A glutamate jutted from a helix beside an exposed strand, marking the binding site on the target, a DUF3846 domain-containing protein from Micrococcaceae. The binder was a nanobody. No variant was made or tested; all structures and binding effects were predicted.

Target sequence: MDTTKYTALIIPDDDAEAVRVERLEYNPEVLEGLVCGVLEDVIRGDWCVYLNAEGHYANHPVNARAARLMQECGVDDVVVPRGTAVFLGRGRNWGSAADVPEHLIRRAEQLFGGSGMAA

Starting binder: QVQLVESGGGLVQAGGSLRLSCAASGSDDRLLFWGWYRQAPGKQRELVAAITVDGRTNYADSVKGRFTISRGNAKNTVYLQMNSLSVEDTAVYYCAAALTYYINFGINEEYFDYWGQGTQVTVSS

Structure prediction before any mutation:
């Protein structure tokens, strides 16, 4: 089991929970725990978003913050993220991970950081 | 086991400058969030400055414009450049680091996973 950790950007679907940046192990059990279900991924070049594959079918809440970030970073309306979203980079080898690109972290800080009073 | 080691403290005259360094030994891959705290005699420990892996910084109002936190070129190293020091800056300075940080969220001591032993800074009038 590879214990290598990667930097992930995690956007919970509940707006009361803070968006976070976290070192996590890249394995199915960790990712499934975070999205609370079966994994699906939305791939964009050197990064991807992990989501609950059953979110649409199970009528899980739309993740408005994840949707906004995906749109801002070049992912159109084809996928509507539901539930918690986990952003990671894609490694050089097939099926491998990398740290989430820093430009996504910066954009998330621009979109969801700042005063906080504007909620 | 990660250990944080501060260095660069000492005695300095008011108006002077000092640069603190903090390095992690025995560390995992990458620490994502760093803070400098200080505790003066008889006072509660307070945040001085913090920096994220992507370079976003926060400063206490009392040090803005005088202190600068930065990441070093070496992995898991941070600095605190302290300029225009006054006697009110006299304190033990602690380095702290974390594997998780929160966006749009206040900085709390409880969010830091590792703490250094502290280094004394004394500013003489």
């Amino acid at each position: 089991m590879d214990t290598t950790k990667y930097t992930a950007l995690i956007i919970p679907d509940d707006d009361a929970e803070a968006v976070r940046v976290e070192r996590l192990e890249y394995n199915p059990e960790v990712l499934e725990g975070l999205v609370c279900g079966v994994l699906e991924d939305v791939i964009r070049g050197d990064w991807c978003v992990y989501l609950n594959a059953e979110g649409h079918y199970a009528n899980h809440p739309v993740n408005a913050r994840a949707a906004r970030l995906m749109q801002e970073c070049g992912v159109d309306d084809v996928v509507v993220p539901r539930g918690t979203a986990v952003f990671l980079g894609r490694g050089r080898n097939w099926g491998s991970a990398a740290d989430v690109p820093e430009h996504l972290i910066r954009r998330a800080e621009q979109l969801f950081g700042g005063s906080g009073m504007a909620a | 086991q990660v250990q944080l080691v501060e260095s660069g403290g000492g005695l300095v005259q008011a108006g002077g400058s000092l640069r603190l360094s903090c390095a992690a030994s025995g560390s995992d891959d990458r620490l994502l969030f760093w803070g400098w705290y200080r505790q003066a005699p008889g006072k509660q420990r307070e945040l001085v400055a913090a920096i994220t892996v992507d370079g976003r910084t926060n400063y206490a109002d009392s040090v803005k414009g005088r202190f600068t936190i930065s990441r070093g070129n070496a992995k898991n190293t941070v600095y605190l450049q302290m300029n225009s020091l006054s006697v009110e800056d006299t304190a033990v300075y602690y380095c702290a680091a974390a594997l998780t940080y929160y966006i749009n969220f206040g900085i709390n001591e409880e969010y830091f996973d590792y703490w250094g032993q502290g280094t004394q800074v004394t500013v003489s009038s």

Numbering ran sequentially along each chain, without an antibody scheme. The binder's CDR3 loop paired backbone to backbone with target V19, V21 and R23. CDR1 also lay against target R23, while CDR2 faced the helix carrying that glutamate, target E109.

With F to R at position 105, the first trial's binder was expected to bind about as tightly as the start. Both side chains rested against target A18, suggesting that this contact needed no aromatic ring. The start remained the working design.

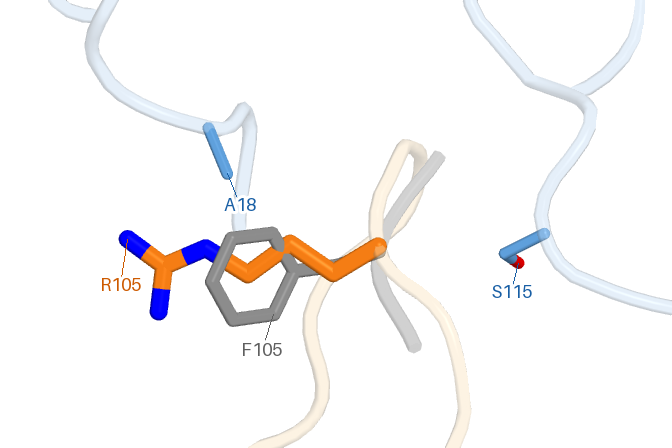
F to R at position 105 near target A18 and S115, with the old side chain gray, the new one orange and target residues blue. Dashes in these pictures mark polar contacts in a single prediction; only those that persist from model to model count as bonds in the text.

When L to R at position 32 went into CDR1, predicted affinity fell sharply. Leucine had nestled against target T7, V21, E22 and R23, whereas the variant could not be placed reliably. A long, positive side chain probably suited neither the valine nor the arginine there.

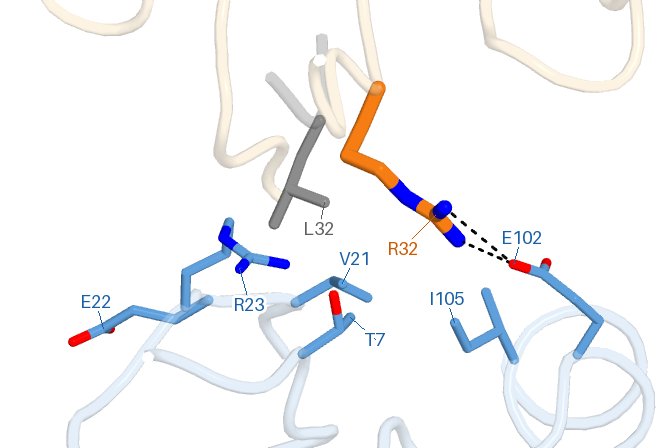
L to R at position 32, near target T7, V21, E22 and R23.

Owing to R to P at position 30, D to S at position 54 and Y to T at position 101, the modelled complex weakened. The original residues had met target D99, I105 and V21, respectively. With no dependable structure, the blame could not be divided.

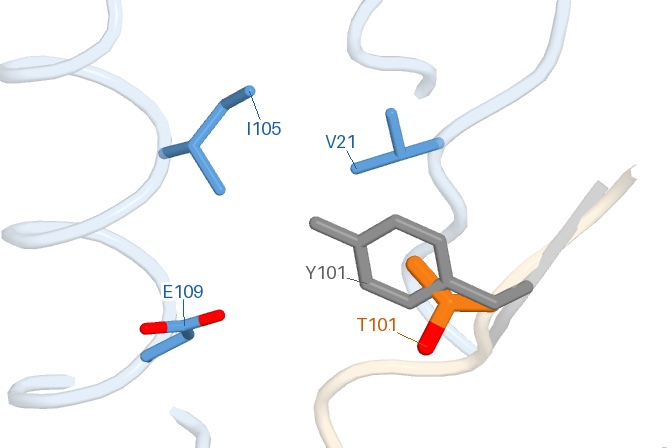
Y to T at position 101, near target V21, I105 and E109.

As I saw it, Y to K at position 101 was a large loss for predicted binding. Tyrosine had both lain against target V21 and shared a backbone hydrogen bond with it. The variant's placement was uncertain, but lysine could offer the same backbone, so the missing ring was a likely cause.

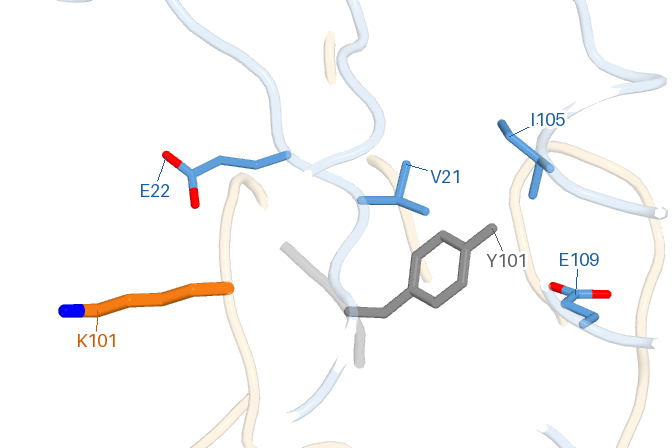
Y to K at position 101, laid onto the earlier design's pose near target V21 and E109.

Swapping in Y to V at position 102 left a weaker predicted binder, with no trustworthy docked position. Tyrosine had spanned target A18 and R20, perhaps too wide a reach for valine.

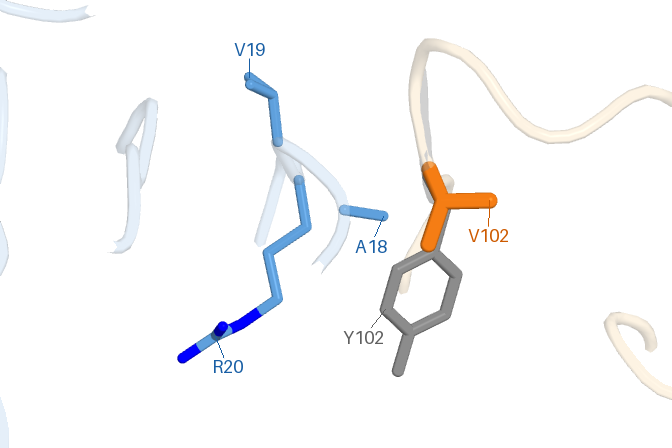
Y to V at position 102, near target A18, V19 and R20.

With Y to R at position 101, the binder was expected to bind far less tightly. No clear binding arrangement emerged. Like lysine, arginine apparently could not replace the ring against target V21, despite the opposite charge of target E109 nearby.

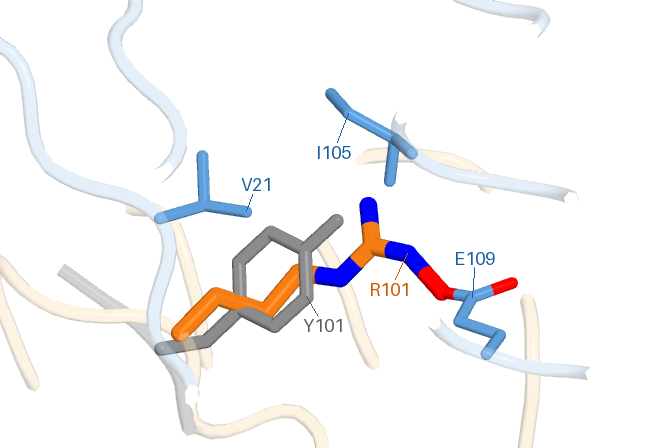
Y to R at position 101, near target V21, I105 and E109.

When D to S at position 54 went in alone, predicted affinity rose sharply. Aspartate had held a negative charge close to target E109. Serine hydrogen-bonded to that glutamate and kept the contact with target I105, plausibly turning repulsion into attraction. Binder R56 also gained a hydrogen bond to the backbone of target G114. This became the working design.

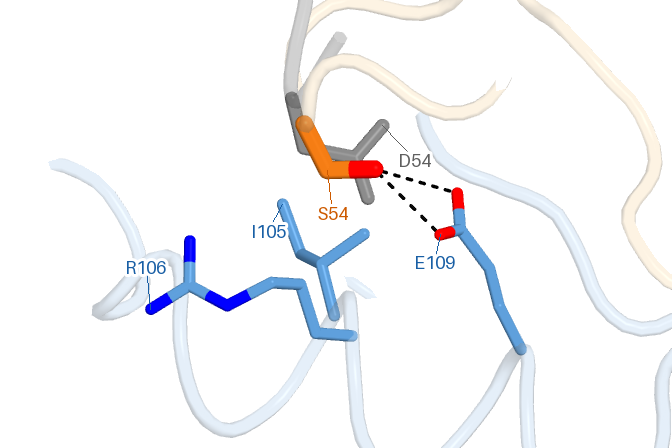
D to S at position 54, near target I105, R106 and E109.

Owing to D to Y at position 29, I to A at position 103 and I to Q at position 107, the modelled complex weakened greatly. Binder position 29 lost salt bridges to target K5 and R23, and position 107 let go of target G116. Alanine still held target V19 but lacked isoleucine's reach to target V21, A108, E109 and F112. Any of these losses could have mattered.

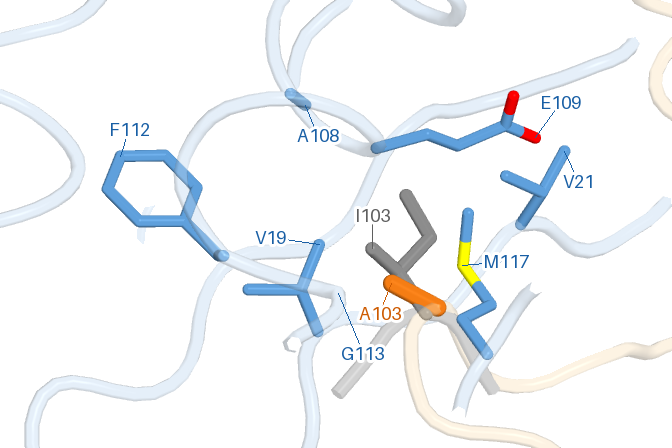
I to A at position 103, near target V19, V21, A108 and F112.

To my eye, N to G at position 104 was a gain for predicted binding. Asparagine had touched target A18 and V19 and hydrogen-bonded to the latter's backbone, while glycine only grazed target F112, G113 and G114. Those contacts did not explain the gain, though glycine may have let the loop bend more comfortably. The edit was carried forward.

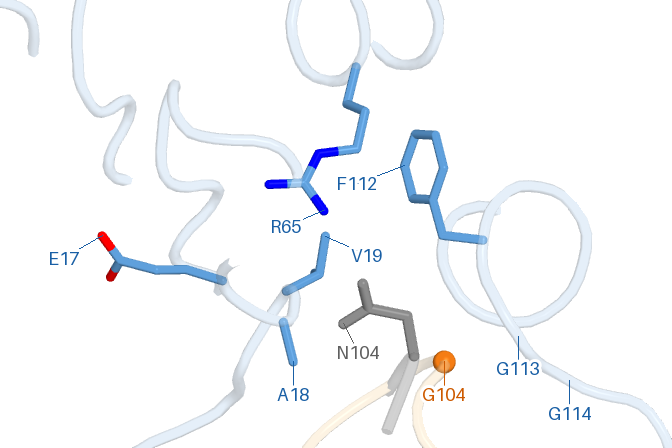
N to G at position 104, near target A18, V19, F112 and G113.

Swapping in I to Q at position 103 left a much weaker predicted binder that could not be docked convincingly. Isoleucine had sat among target V19, A108, E109 and F112, between strand and helix. A polar amide was probably a poor match for this largely hydrophobic hollow.

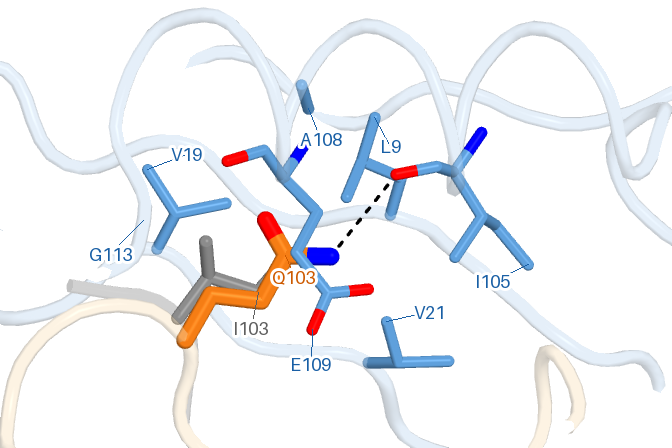
I to Q at position 103, near target L9, V19, A108 and E109.

With Y to V at position 102, now on the newer working design, the binder was again expected to bind less tightly. Valine retained target A18 but lost target R20, supporting the idea that reach mattered here.

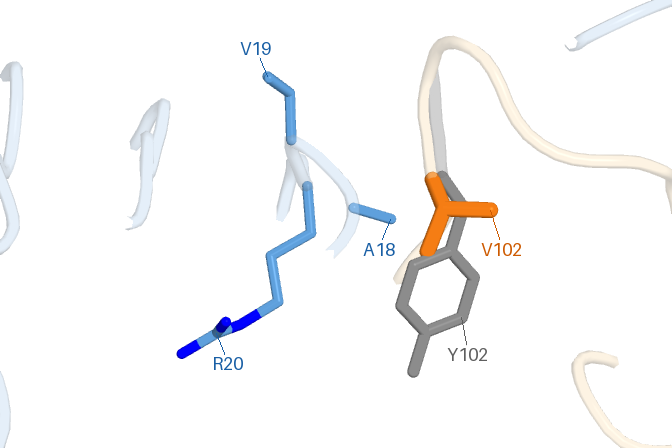
Y to V at position 102, beside target A18, V19 and R20.

When L to T at position 99 went in, predicted affinity held roughly steady. Leucine had only brushed target V21 and E22, while threonine made a backbone hydrogen bond with target R23. The added bond brought no clear benefit, and the edit was set aside.

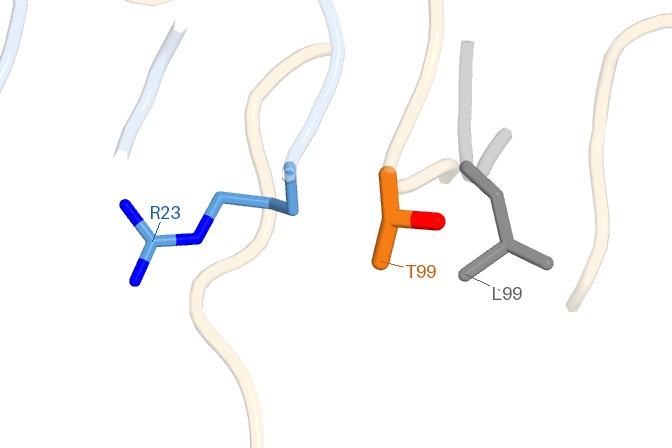
L to T at position 99, near target R23.

Owing to L to K at position 99, Y to N at position 101 and I to W at position 103, the modelled complex weakened severely. Its geometry was unresolved. Removing the ring from target V21 or crowding the hollow beside target A108 could have been responsible, but this trial isolated neither.

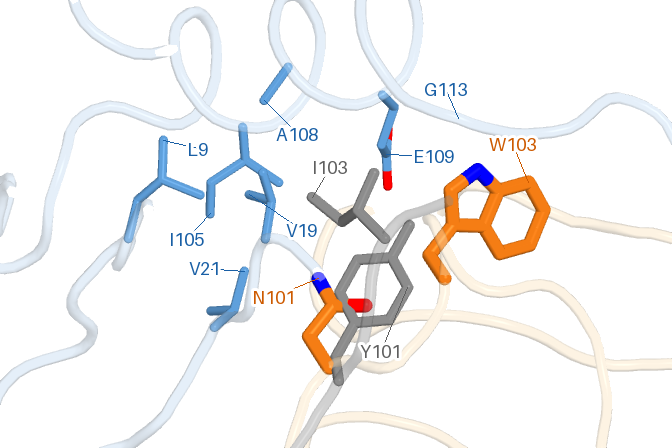
I to W at position 103 and Y to N at position 101, laid onto the earlier design's pose near target V19, V21 and E109.

As I read it, F to R at position 105 was once more a non-event for predicted binding. Phenylalanine now touched target A16, E17 and A18, and arginine kept only the last, so the other contacts seemed dispensable. The working design stood.

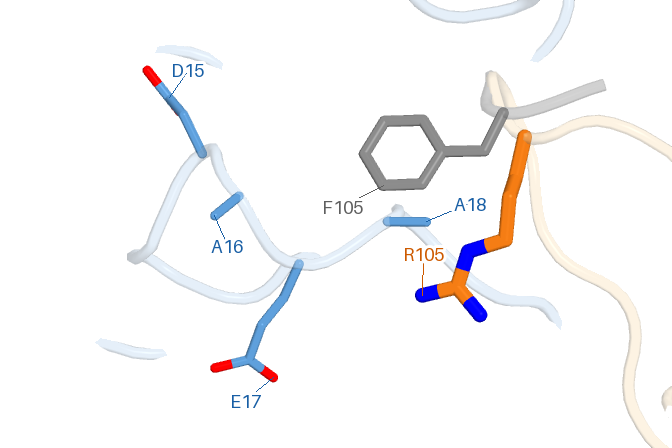
F to R at position 105, near target A16, E17 and A18.

Swapping in L to I at position 32, L to T at position 99 and F to R at position 105 left a stronger predicted binder. Isoleucine kept leucine's contacts with target V21, E22 and R23. Threonine leaned on target R23 and bonded to its backbone, and arginine stayed against target A18. The latter two edits had each been neutral alone, so either isoleucine's shape or the combination may have helped. All three entered the working design.

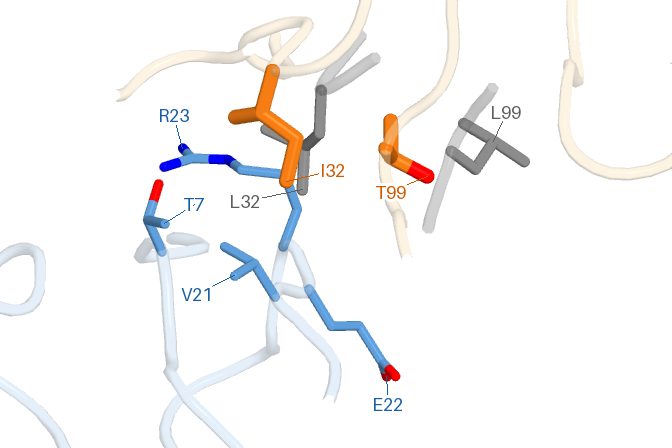
L to I at position 32 and L to T at position 99, near target V21, E22 and R23.

With D to Q at position 29, the binder was expected to bind about as tightly. Aspartate's salt bridges to target K5 and R23 gave way to a glancing touch on the lysine. Such bridges often add little when water competes for them, as it may have here. The edit was not kept.

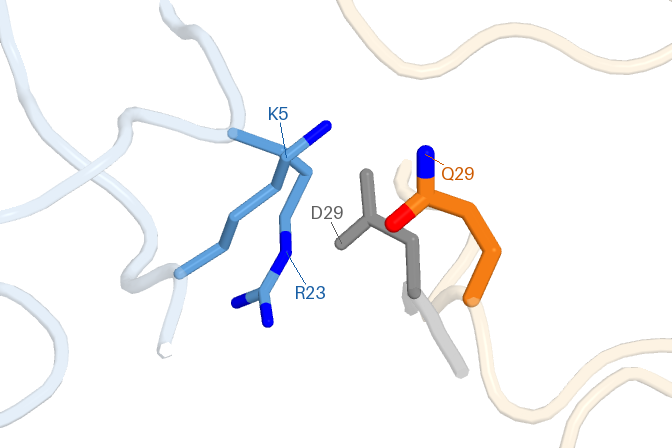
D to Q at position 29, near target K5 and R23.

When Y to F at position 101 went in, predicted affinity held. Phenylalanine preserved the packing and backbone bond with target V21 but lost the hydrogen bond to target E109, suggesting that the ring mattered more than its hydroxyl. The working design kept tyrosine.

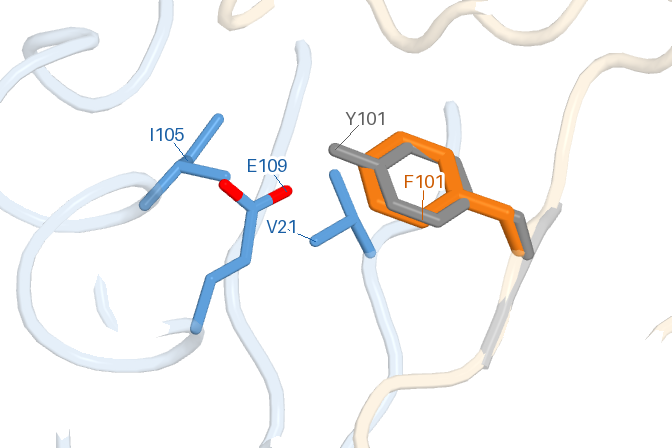
Y to F at position 101, near target V21, I105 and E109.

Owing to T to D at position 52, G to R at position 104 and R to K at position 105, the modelled complex weakened greatly. Aspartate put negative charge near target E109, which threonine had merely skimmed, and binder Y101 lost its hydrogen bond there. The new arginine scarcely met target F112 and G113, while lysine gave up target A18. Repulsion was a plausible cause, though the edits were not separated.

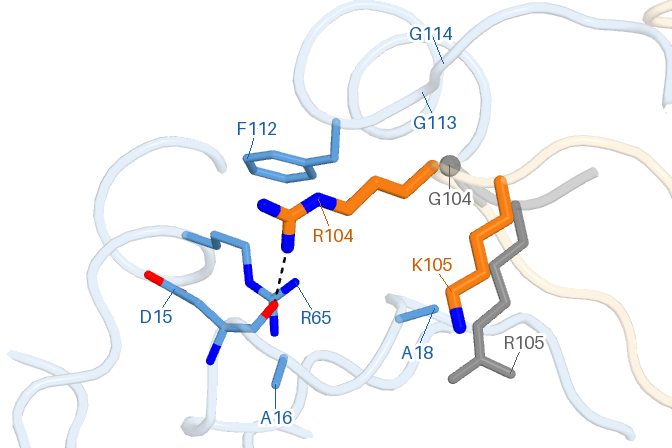
G to R at position 104 and R to K at position 105, near target A18, F112 and G113.

The best design overall carried L to I at position 32, D to S at position 54, L to T at position 99, N to G at position 104 and F to R at position 105. It was predicted to bind far better than the start, with a confidently modelled interface.

Final binder: QVQLVESGGGLVQAGGSLRLSCAASGSDDRLIFWGWYRQAPGKQRELVAAITVSGRTNYADSVKGRFTISRGNAKNTVYLQMNSLSVEDTAVYYCAAATTYYIGRGINEEYFDYWGQGTQVTVSS

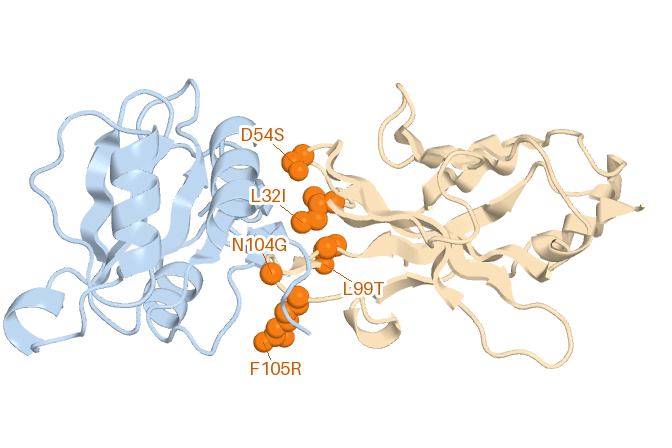
The whole final complex, with the target pale blue, the binder pale orange and side chains that differ from the start as orange spheres.

The predictions favored a CDR3 whose backbone, at positions 99, 101 and 103, paired with target R23, V21 and V19. Along it, they preferred an aromatic ring at 101, tyrosine's reach at 102, hydrophobic isoleucine at 103 and glycine at 104. On either side, they favored an aliphatic residue at binder position 32 and a small, neutral hydrogen-bonding residue at 54, facing target E109. Binder positions 29, 99 and 105 were more forgiving. The things to avoid were negative charge near target E109, positive side chains at binder positions 32 and 101, a short one at 102 and a polar one at 103.